# Reading a nanobody's interface with 5-hydroxyisourate hydrolase

The surface that this nanobody covered on 5-hydroxyisourate hydrolase was a patch of beta strands and their neighboring loops. Exposed leucines, valines, an isoleucine and a tyrosine lay among acidic and basic side chains. All structures and outcomes here were computed by a predictive model, and none was tested in the lab.

Target sequence: MGRLTTHVLDTANGCPAAGMQLRLYRHAEALELLISTETNADGRVDQLLLSDDTFVAGRYQLHFDVAAYFRARGHALAEPAFLDVVTLAFGLADEPHYHVPLLVSPWSYSTYRGS

Starting nanobody: EVQLVESGGGLVQPGGSLRLSCAASGFTIGLRFMSWVRQAPGKGLEWIGRIQVTGNTAYNPSLKSLVTISRDNSKNTLYLQMNSLRAEDTATYYCAREVVKTTGDPYTHRSTIDYWGQGTTVTVSS

Structure prediction before any mutation:
């Protein structure tokens, strides 16, 4: 039916964001946790977030622990950090593959629908 | 209607192995956290472990060496493999659907069980 993937790039240090904690939620009446995982050395997740047999169209959120990641890299962030947990709210419909990347620094982020 | 039906329980000798099954209907198990819980006679509930959507598992540390949780999404069935069983493993074993929700704090969650099976009884006796 479909697949969901992500990729996190650390634009402040010019590298993949390795070891960033992230969570996928289904957005029904409340946010229900589906996956809690972390990025690998390439800034990706080793397993598909959703695969053909687990893919269901609907509303979702990805939460990325950006402040924790940059603090672990030695950045001196304000308290509270400007970007703390970055949340992407998105919809999955009838496409075979949704790639939802995050480009992030301590001060900004962007996402887009990749391929 | 959500249903969870355990099977595979019975009498087993100490040191033996047993695989329990849980047939799910009314939902897709691959889209949920699924867990096993047991209750020995006269004791409280003891969480055994869970399997996540990705297939990753987590276990009660005291039981980790004895159990393996797996599933077959094509059969909508959850499994509990138990090895090296002892008399203290005598219990009713329940399949459960686990719901993990946010608490308002971005780093913490609360887990609850919203559906239970009726259980299957395992007796470890010589």
């Amino acid at each position: 039916m479909g697949r969901l993937t992500t990729h996190v790039l650390d634009t402040a240090n010019g590298c993949p964001a390795a070891g960033m904690q992230l969570r996928l939620y289904r957005h029904a009446e409340a946010l229900e946790l589906l996956i809690s995982t972390e990025t690998n050395a390439d800034g990706r997740v080793d397993q598909l977030l959703l695969s053909d047999d687990t893919f269901v169209a609907g509303r979702y959120q990805l939460h990325f622990d950006v402040a924790a990641y940059f603090r672990a890299r030695g950045h001196a962030l304000a308290e509270p950090a400007f970007l703390d947990v970055v949340t992407l709210a998105f919809g999955l419909a009838d496409e075979p593959h949704y790639h939802v990347p995050l480009l992030v620094s301590p001060w900004s982020y962007s996402t887009y629908r990749g391929s | 209607e959500v249903q969870l039906v355990e099977s595979g329980g019975g009498l087993v000798q100490p040191g033996g192995s047993l695989r329990l099954s849980c047939a799910a209907s009314g939902f897709t198990i691959g889209l949920r956290f699924m867990s096993w819980v047991r209750q020995a006679p006269g004791k409280g509930l003891e969480w055994i472990g869970r399997i996540q959507v990705t297939g990753n598992t987590a276990y009660n540390p005291s039981l980790k060496s004895l159990v393996t949780i797996s599933r077959d999404n094509s059969k909508n069935t959850l499994y509990l493999q138990m090895n090296s069983l002892r008399a203290e493993d005598t219990a009713t074993y329940y399949c459960a659907r686990e719901v993990v929700k946010t608490t308002g704090d971005p780093y913490t969650h609360r887990s609850t069980i919203d559906y239970w099976g009726q259980g299957t009884t395992v007796t470890v006796s010589s």

Each variant was compared with its parent sequence, the best design up to that point. Residues belong to the nanobody unless labeled as the target's.

## CDR3 and F33 across the strands

Y107F removed the hydroxyl from a CDR3 tyrosine that lay against target D65 and V85 and hydrogen-bonded to target D84. The sequence containing Y107F was predicted to bind more loosely. It had no reliable pose, but phenylalanine cannot donate that hydrogen bond, a plausible cost beside two aspartates.

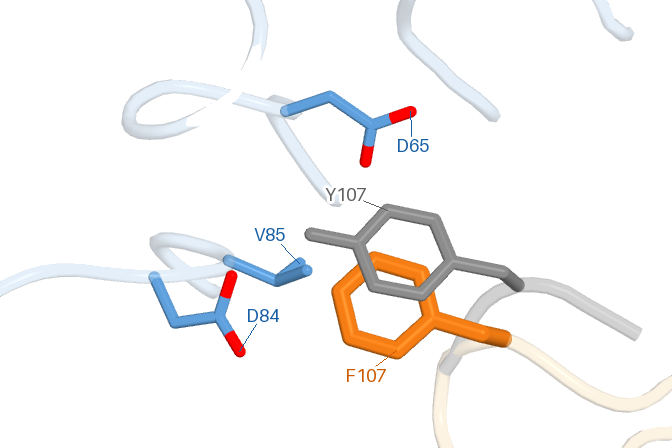
Y107F near target D65, D84 and V85, with the old side chain gray, the new one orange and target residues blue. Only one of the repeated predictions is pictured each time, with dashes for its possible hydrogen bonds; the discussion ignores those that don't recur across predictions.

V99P/P106Y changed two CDR3 residues: V99 rested on target E32, while P106 touched target V85 and made a backbone hydrogen bond to target R23. Against the parent sequence, the pair likely lost on binding. Its placement was uncertain, and either adding or removing a proline could have reshaped the loop.

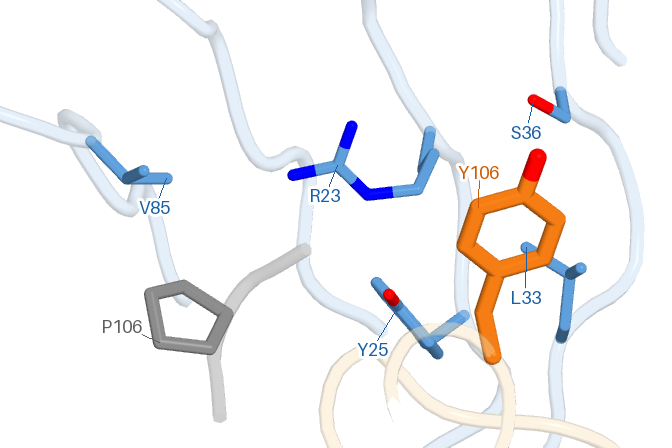
P106Y, overlaid on the parent's pose, near target R23, Y25 and V85.

T102V replaced a hydroxyl with a methyl group where CDR3 met target Y25 and L31. Under this change, predicted binding was worse. No dependable pose emerged; valine may have given up threonine's polarity without gaining any reach.

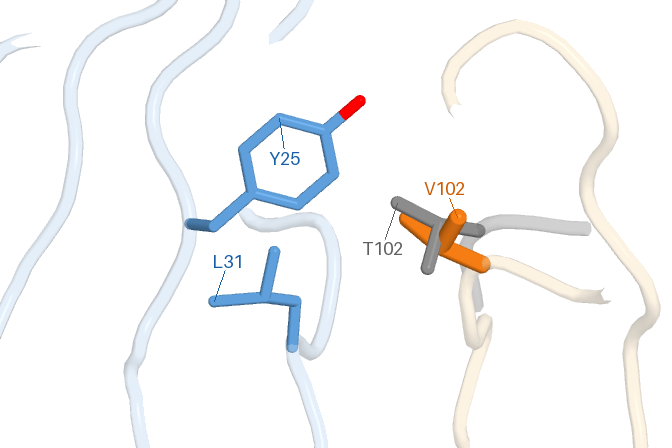
T102V beside target Y25 and L31.

Y107M put a flexible chain in place of the ring that contacted target D65, D84 and V85. This variant was modeled as binding less tightly. Its contacts could not be trusted, but methionine, like phenylalanine, lacks the hydroxyl that target D84 appeared to favor.

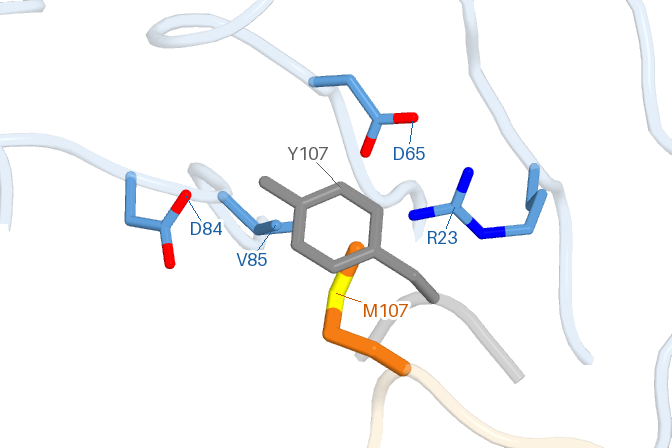
Y107M among target R23, D65, D84 and V85.

F33I/Y107K combined a lysine at that site with a smaller replacement for the CDR1 ring covering target L33 and L34. It likely lost to the parent sequence on binding, and its position was unresolved. A positive charge near the aspartates apparently could not offset the removal of both rings, though either change may have been responsible.

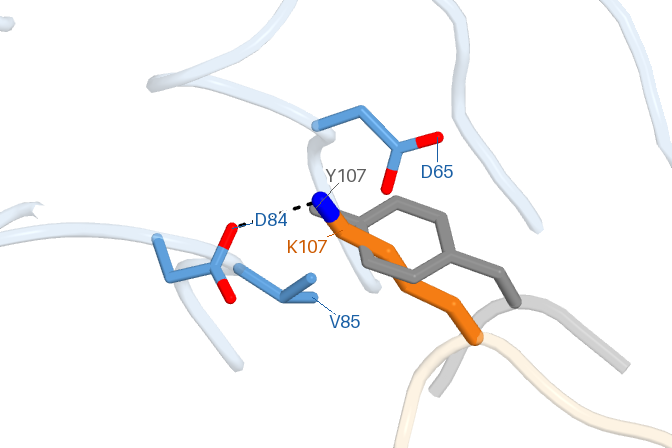
Y107K near target D65, D84 and V85.

F33W/P106D enlarged the ring over target L33 and L34 and put an acid in place of the proline by target R23 and V85. Computed binding was worse. With no convincing pose, crowding by tryptophan and a poorly accommodated charge both remained possible causes. The starting sequence was still the parent.

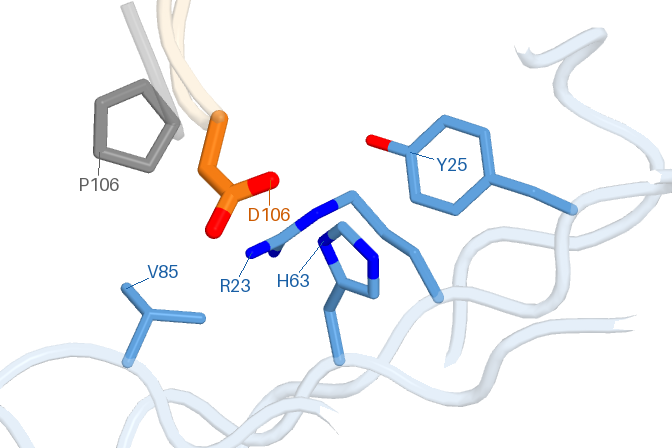
P106D near target R23, Y25, H63 and V85.

## CDR1 and CDR2 around target L34 and I35

G30A/T54Q added a methyl group to a CDR1 glycine that grazed target T54, and lengthened the nanobody's own T54, which sat on target I35 in CDR2. The sequence containing both was predicted to bind more tightly and became the parent. A30 still only brushed the target, whereas Q54 reached target Q47 as well as I35. Elsewhere, Y107 lost contact with target D65. Glutamine's reach may have helped, but so might alanine's stiffer backbone.

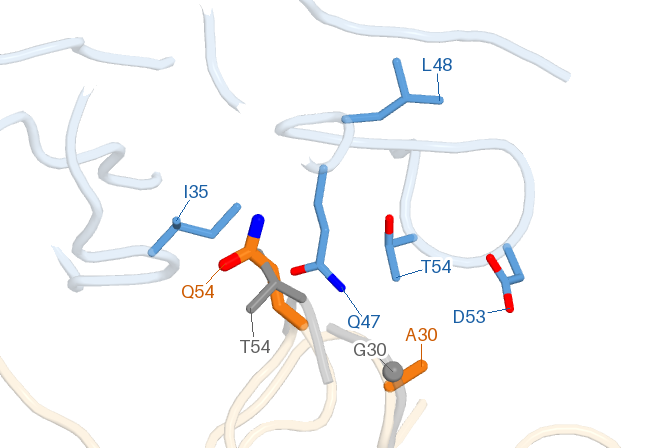
G30A and T54Q with target I35, Q47, D53 and T54.

V53T/P106N made two sites more polar: V53 in CDR2, against target L34 and T54, and P106, by target R23 and V85. Against the parent sequence, it likely lost on binding. T53 hydrogen-bonded to the backbone of target L34, and N106 touched target H63. The new contacts may not have repaid the nonpolar packing lost at one or both sites.

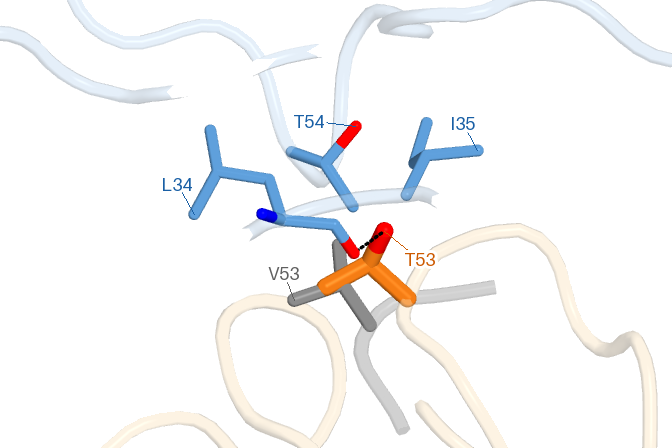
V53T beside target L34, I35 and T54.

## Around target Y25, its neighboring strand and the V56 loop

H109Y enlarged a CDR3 histidine that both leaned on and hydrogen-bonded to target Y25. Under H109Y, predicted binding was far worse. The complex could not be placed reliably, but the longer tyrosine probably could not reproduce histidine's bonding geometry.

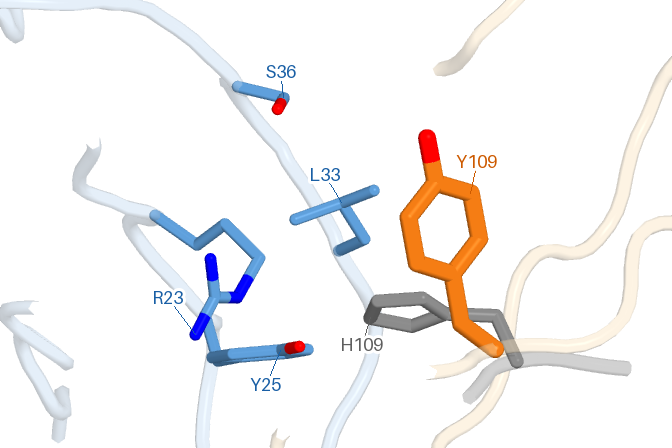
H109Y near target R23, Y25 and L33.

L31Y/V100F introduced two aromatic rings. The nanobody's L31, in CDR1, had nestled against target T54 and V56, while V100, in CDR3, touched target L33 and paired with its backbone. This sequence was predicted to bind far more loosely. No clear pose resulted; extra bulk at either site might have pushed the paired backbones apart.

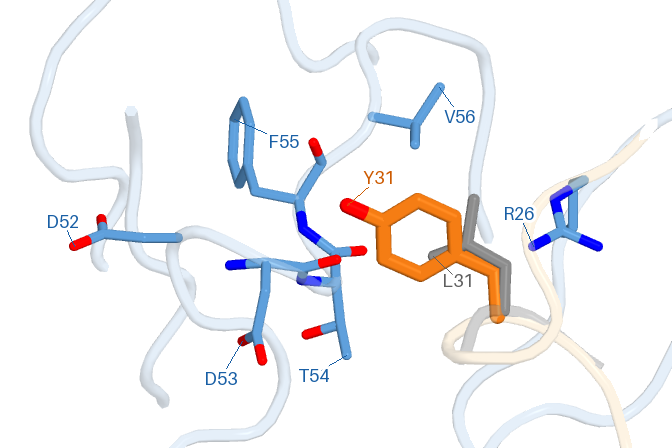
L31Y, overlaid on the parent's pose, near target R26, T54 and V56.

T102L lengthened the threonine that lay against target Y25 and L31 and shared a backbone hydrogen bond with the latter. It likely beat the parent sequence on binding and was carried forward. Leucine kept those contacts, Q52 gained a hydrogen bond to the backbone of target S36, and P106 lost its bond to target R23. Leucine reaches farther than valine and branches farther from the backbone, which may have let it fit this hydrophobic patch better.

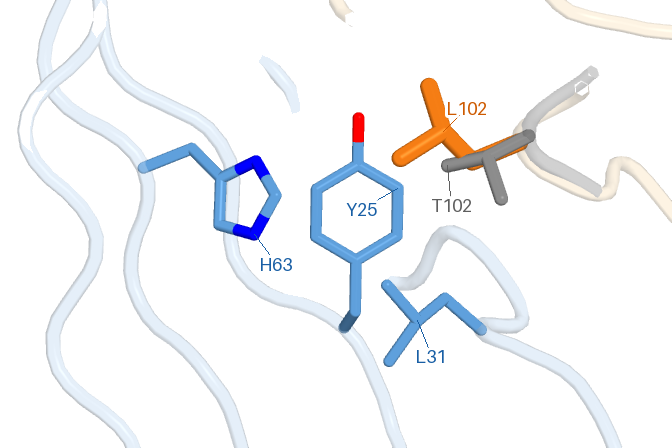
T102L with target Y25, L31 and H63.

## Polar contacts of CDR3 and CDR2

P106Q replaced the proline resting on target V85 with a flexible, neutral amide. Predicted binding was essentially unaffected, so proline stayed. Q106 kept that contact, hydrogen-bonded to target T87 and restored the backbone bond to target R23. Those bonds may only have balanced the cost of shedding water and ordering a looser loop.

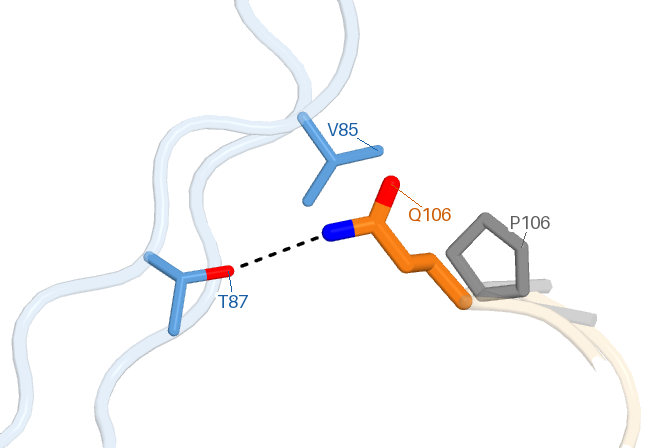
P106Q beside target V85 and T87.

Q52E turned the CDR2 amide that bonded to the backbone of target S36 into an acid. The sequence containing Q52E was predicted to bind more tightly and became the parent. E52 made no lasting contact with the target, and Q54 lost a hydrogen bond to the backbone of target Q47. The contacts did not explain the gain.

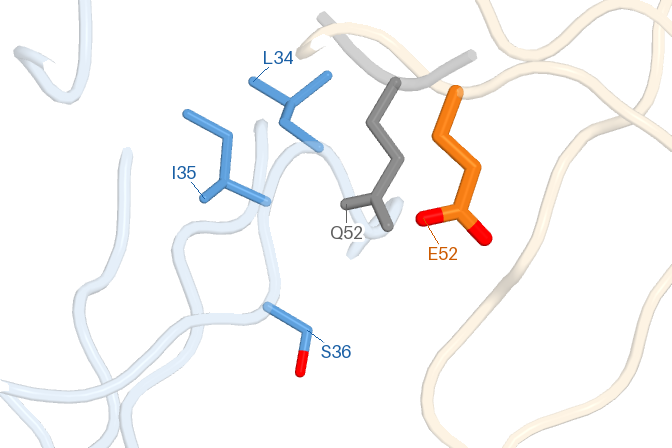
Q52E near target L34, I35 and S36.

## Along target E32 to I35 and across to V85

H109P removed the histidine that hydrogen-bonded to target Y25 and lay against target Y25 and L33. Against the parent sequence, it likely lost on binding by a wide margin. P109 only skimmed target R23 and Y25, and K101 came away from target A30. Together with H109Y, this suggested that the site depended on histidine's particular shape and hydrogen bonding.

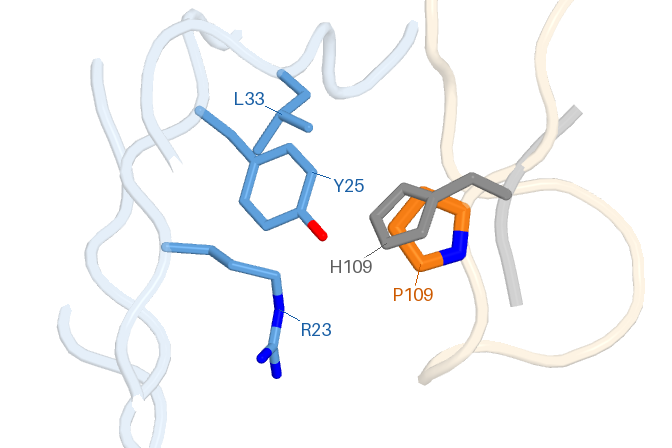
H109P with target R23, Y25 and L33.

V99I added a carbon to the valine touching target E32. Computed binding was about the same, and valine was retained. Isoleucine met the same glutamate, which presumably offered little additional nonpolar surface to cover.

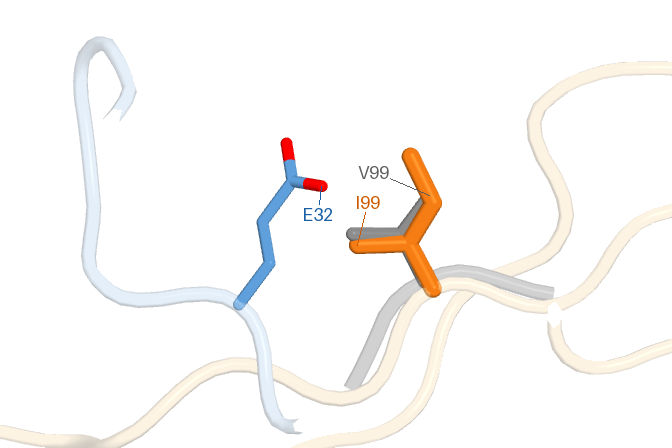
V99I beside target E32.

R32Y/Q54N replaced a CDR1 arginine that formed a salt bridge with target E32 but sat near the positive target R26. It also shortened the glutamine on target I35 and Q47. This variant was predicted to bind about as tightly as the parent sequence and was not kept. Y32 lay against target R26, while N54 touched target I35 and made a backbone hydrogen bond to target Q47. Losing both an attraction and a repulsion may have evened out, though neither change was tested alone.

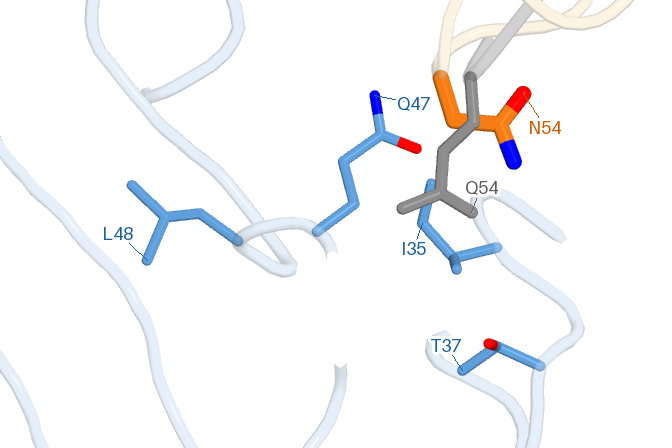
Q54N among target I35, T37, Q47 and L48.

V53L/L102W enlarged the valine on target L34 and the leucine on target Y25 and L31. It likely tied on binding with the parent sequence, which stayed in place. Both positions kept their contacts, and W102 also reached target H63, while Y107 traded its grip on target D84 for contact with target D65. The gains and losses may have canceled.

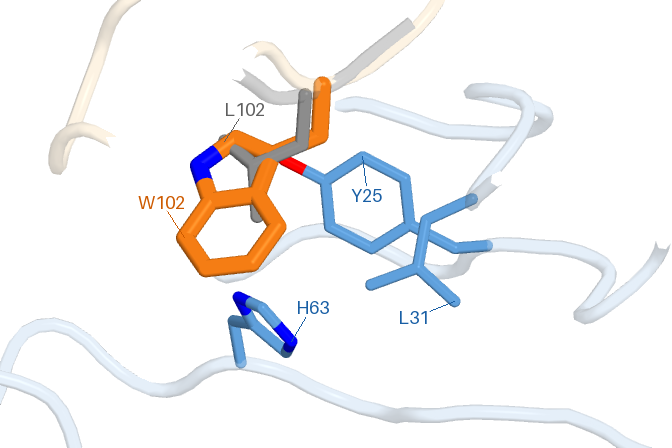
L102W with target Y25, L31 and H63.

P106R put a long, positive side chain where proline touched target V85. Under this change, predicted binding was worse. R106 kept that contact and added a hydrogen bond to the same residue's backbone, so the contacts alone did not account for the loss. Since neutral glutamine was tolerated, charge or size may have been the problem.

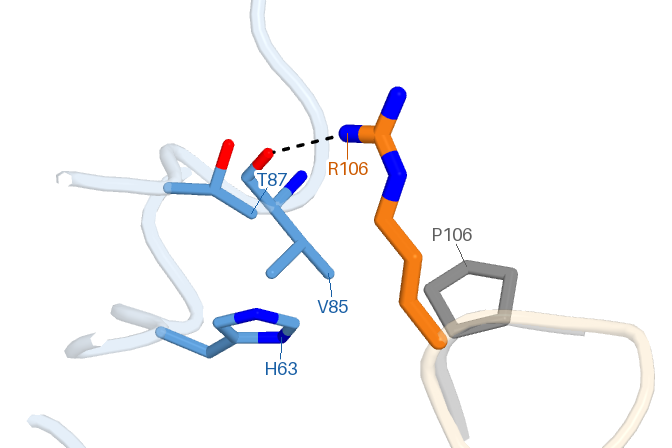
P106R near target H63, V85 and T87.

## What the target wants from a binder

The best design carried G30A/Q52E/T54Q/T102L. It was predicted to bind far better than the start, with a confidently modeled interface.

Final nanobody: EVQLVESGGGLVQPGGSLRLSCAASGFTIALRFMSWVRQAPGKGLEWIGRIEVQGNTAYNPSLKSLVTISRDNSKNTLYLQMNSLRAEDTATYYCAREVVKLTGDPYTHRSTIDYWGQGTTVTVSS

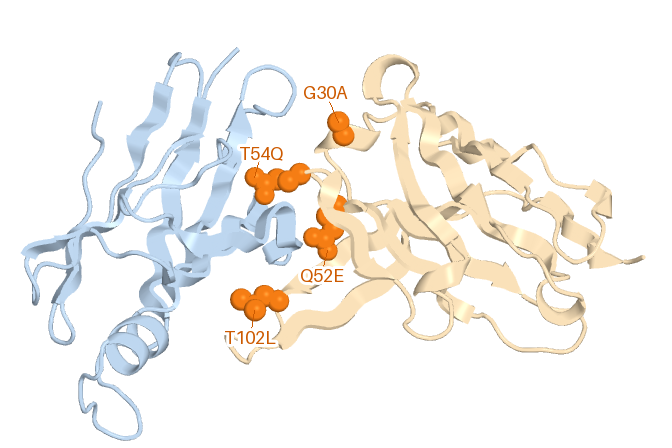
The final complex, with the target pale blue, the nanobody pale orange and the side chains changed from the start as orange spheres.

The predictions favored a CDR3 that paired its backbone with target L33 and L31 through positions 100 and 102. Around that pairing, they favored histidine at 109 against target Y25, tyrosine at 107 with its hydroxyl near the target's aspartates, and a hydrophobic side chain with leucine's reach at 102. In the other loops, the nanobody's L31, F33 and V53 supplied nonpolar packing. Alanine at 30 and glutamine at 54 were favored as a pair, and glutamate at 52 was favored for reasons that remained unclear.

Isoleucine at 99 and glutamine at 106 were tolerated without predicted benefit. The predictions weighed most heavily against tyrosine or proline at 109 and against aromatic rings at 31 and 100 together. They also disfavored valine at 102, arginine at 106 and replacements that removed the hydroxyl at 107. On this surface, an added hydrogen bond was no guarantee of better predicted binding.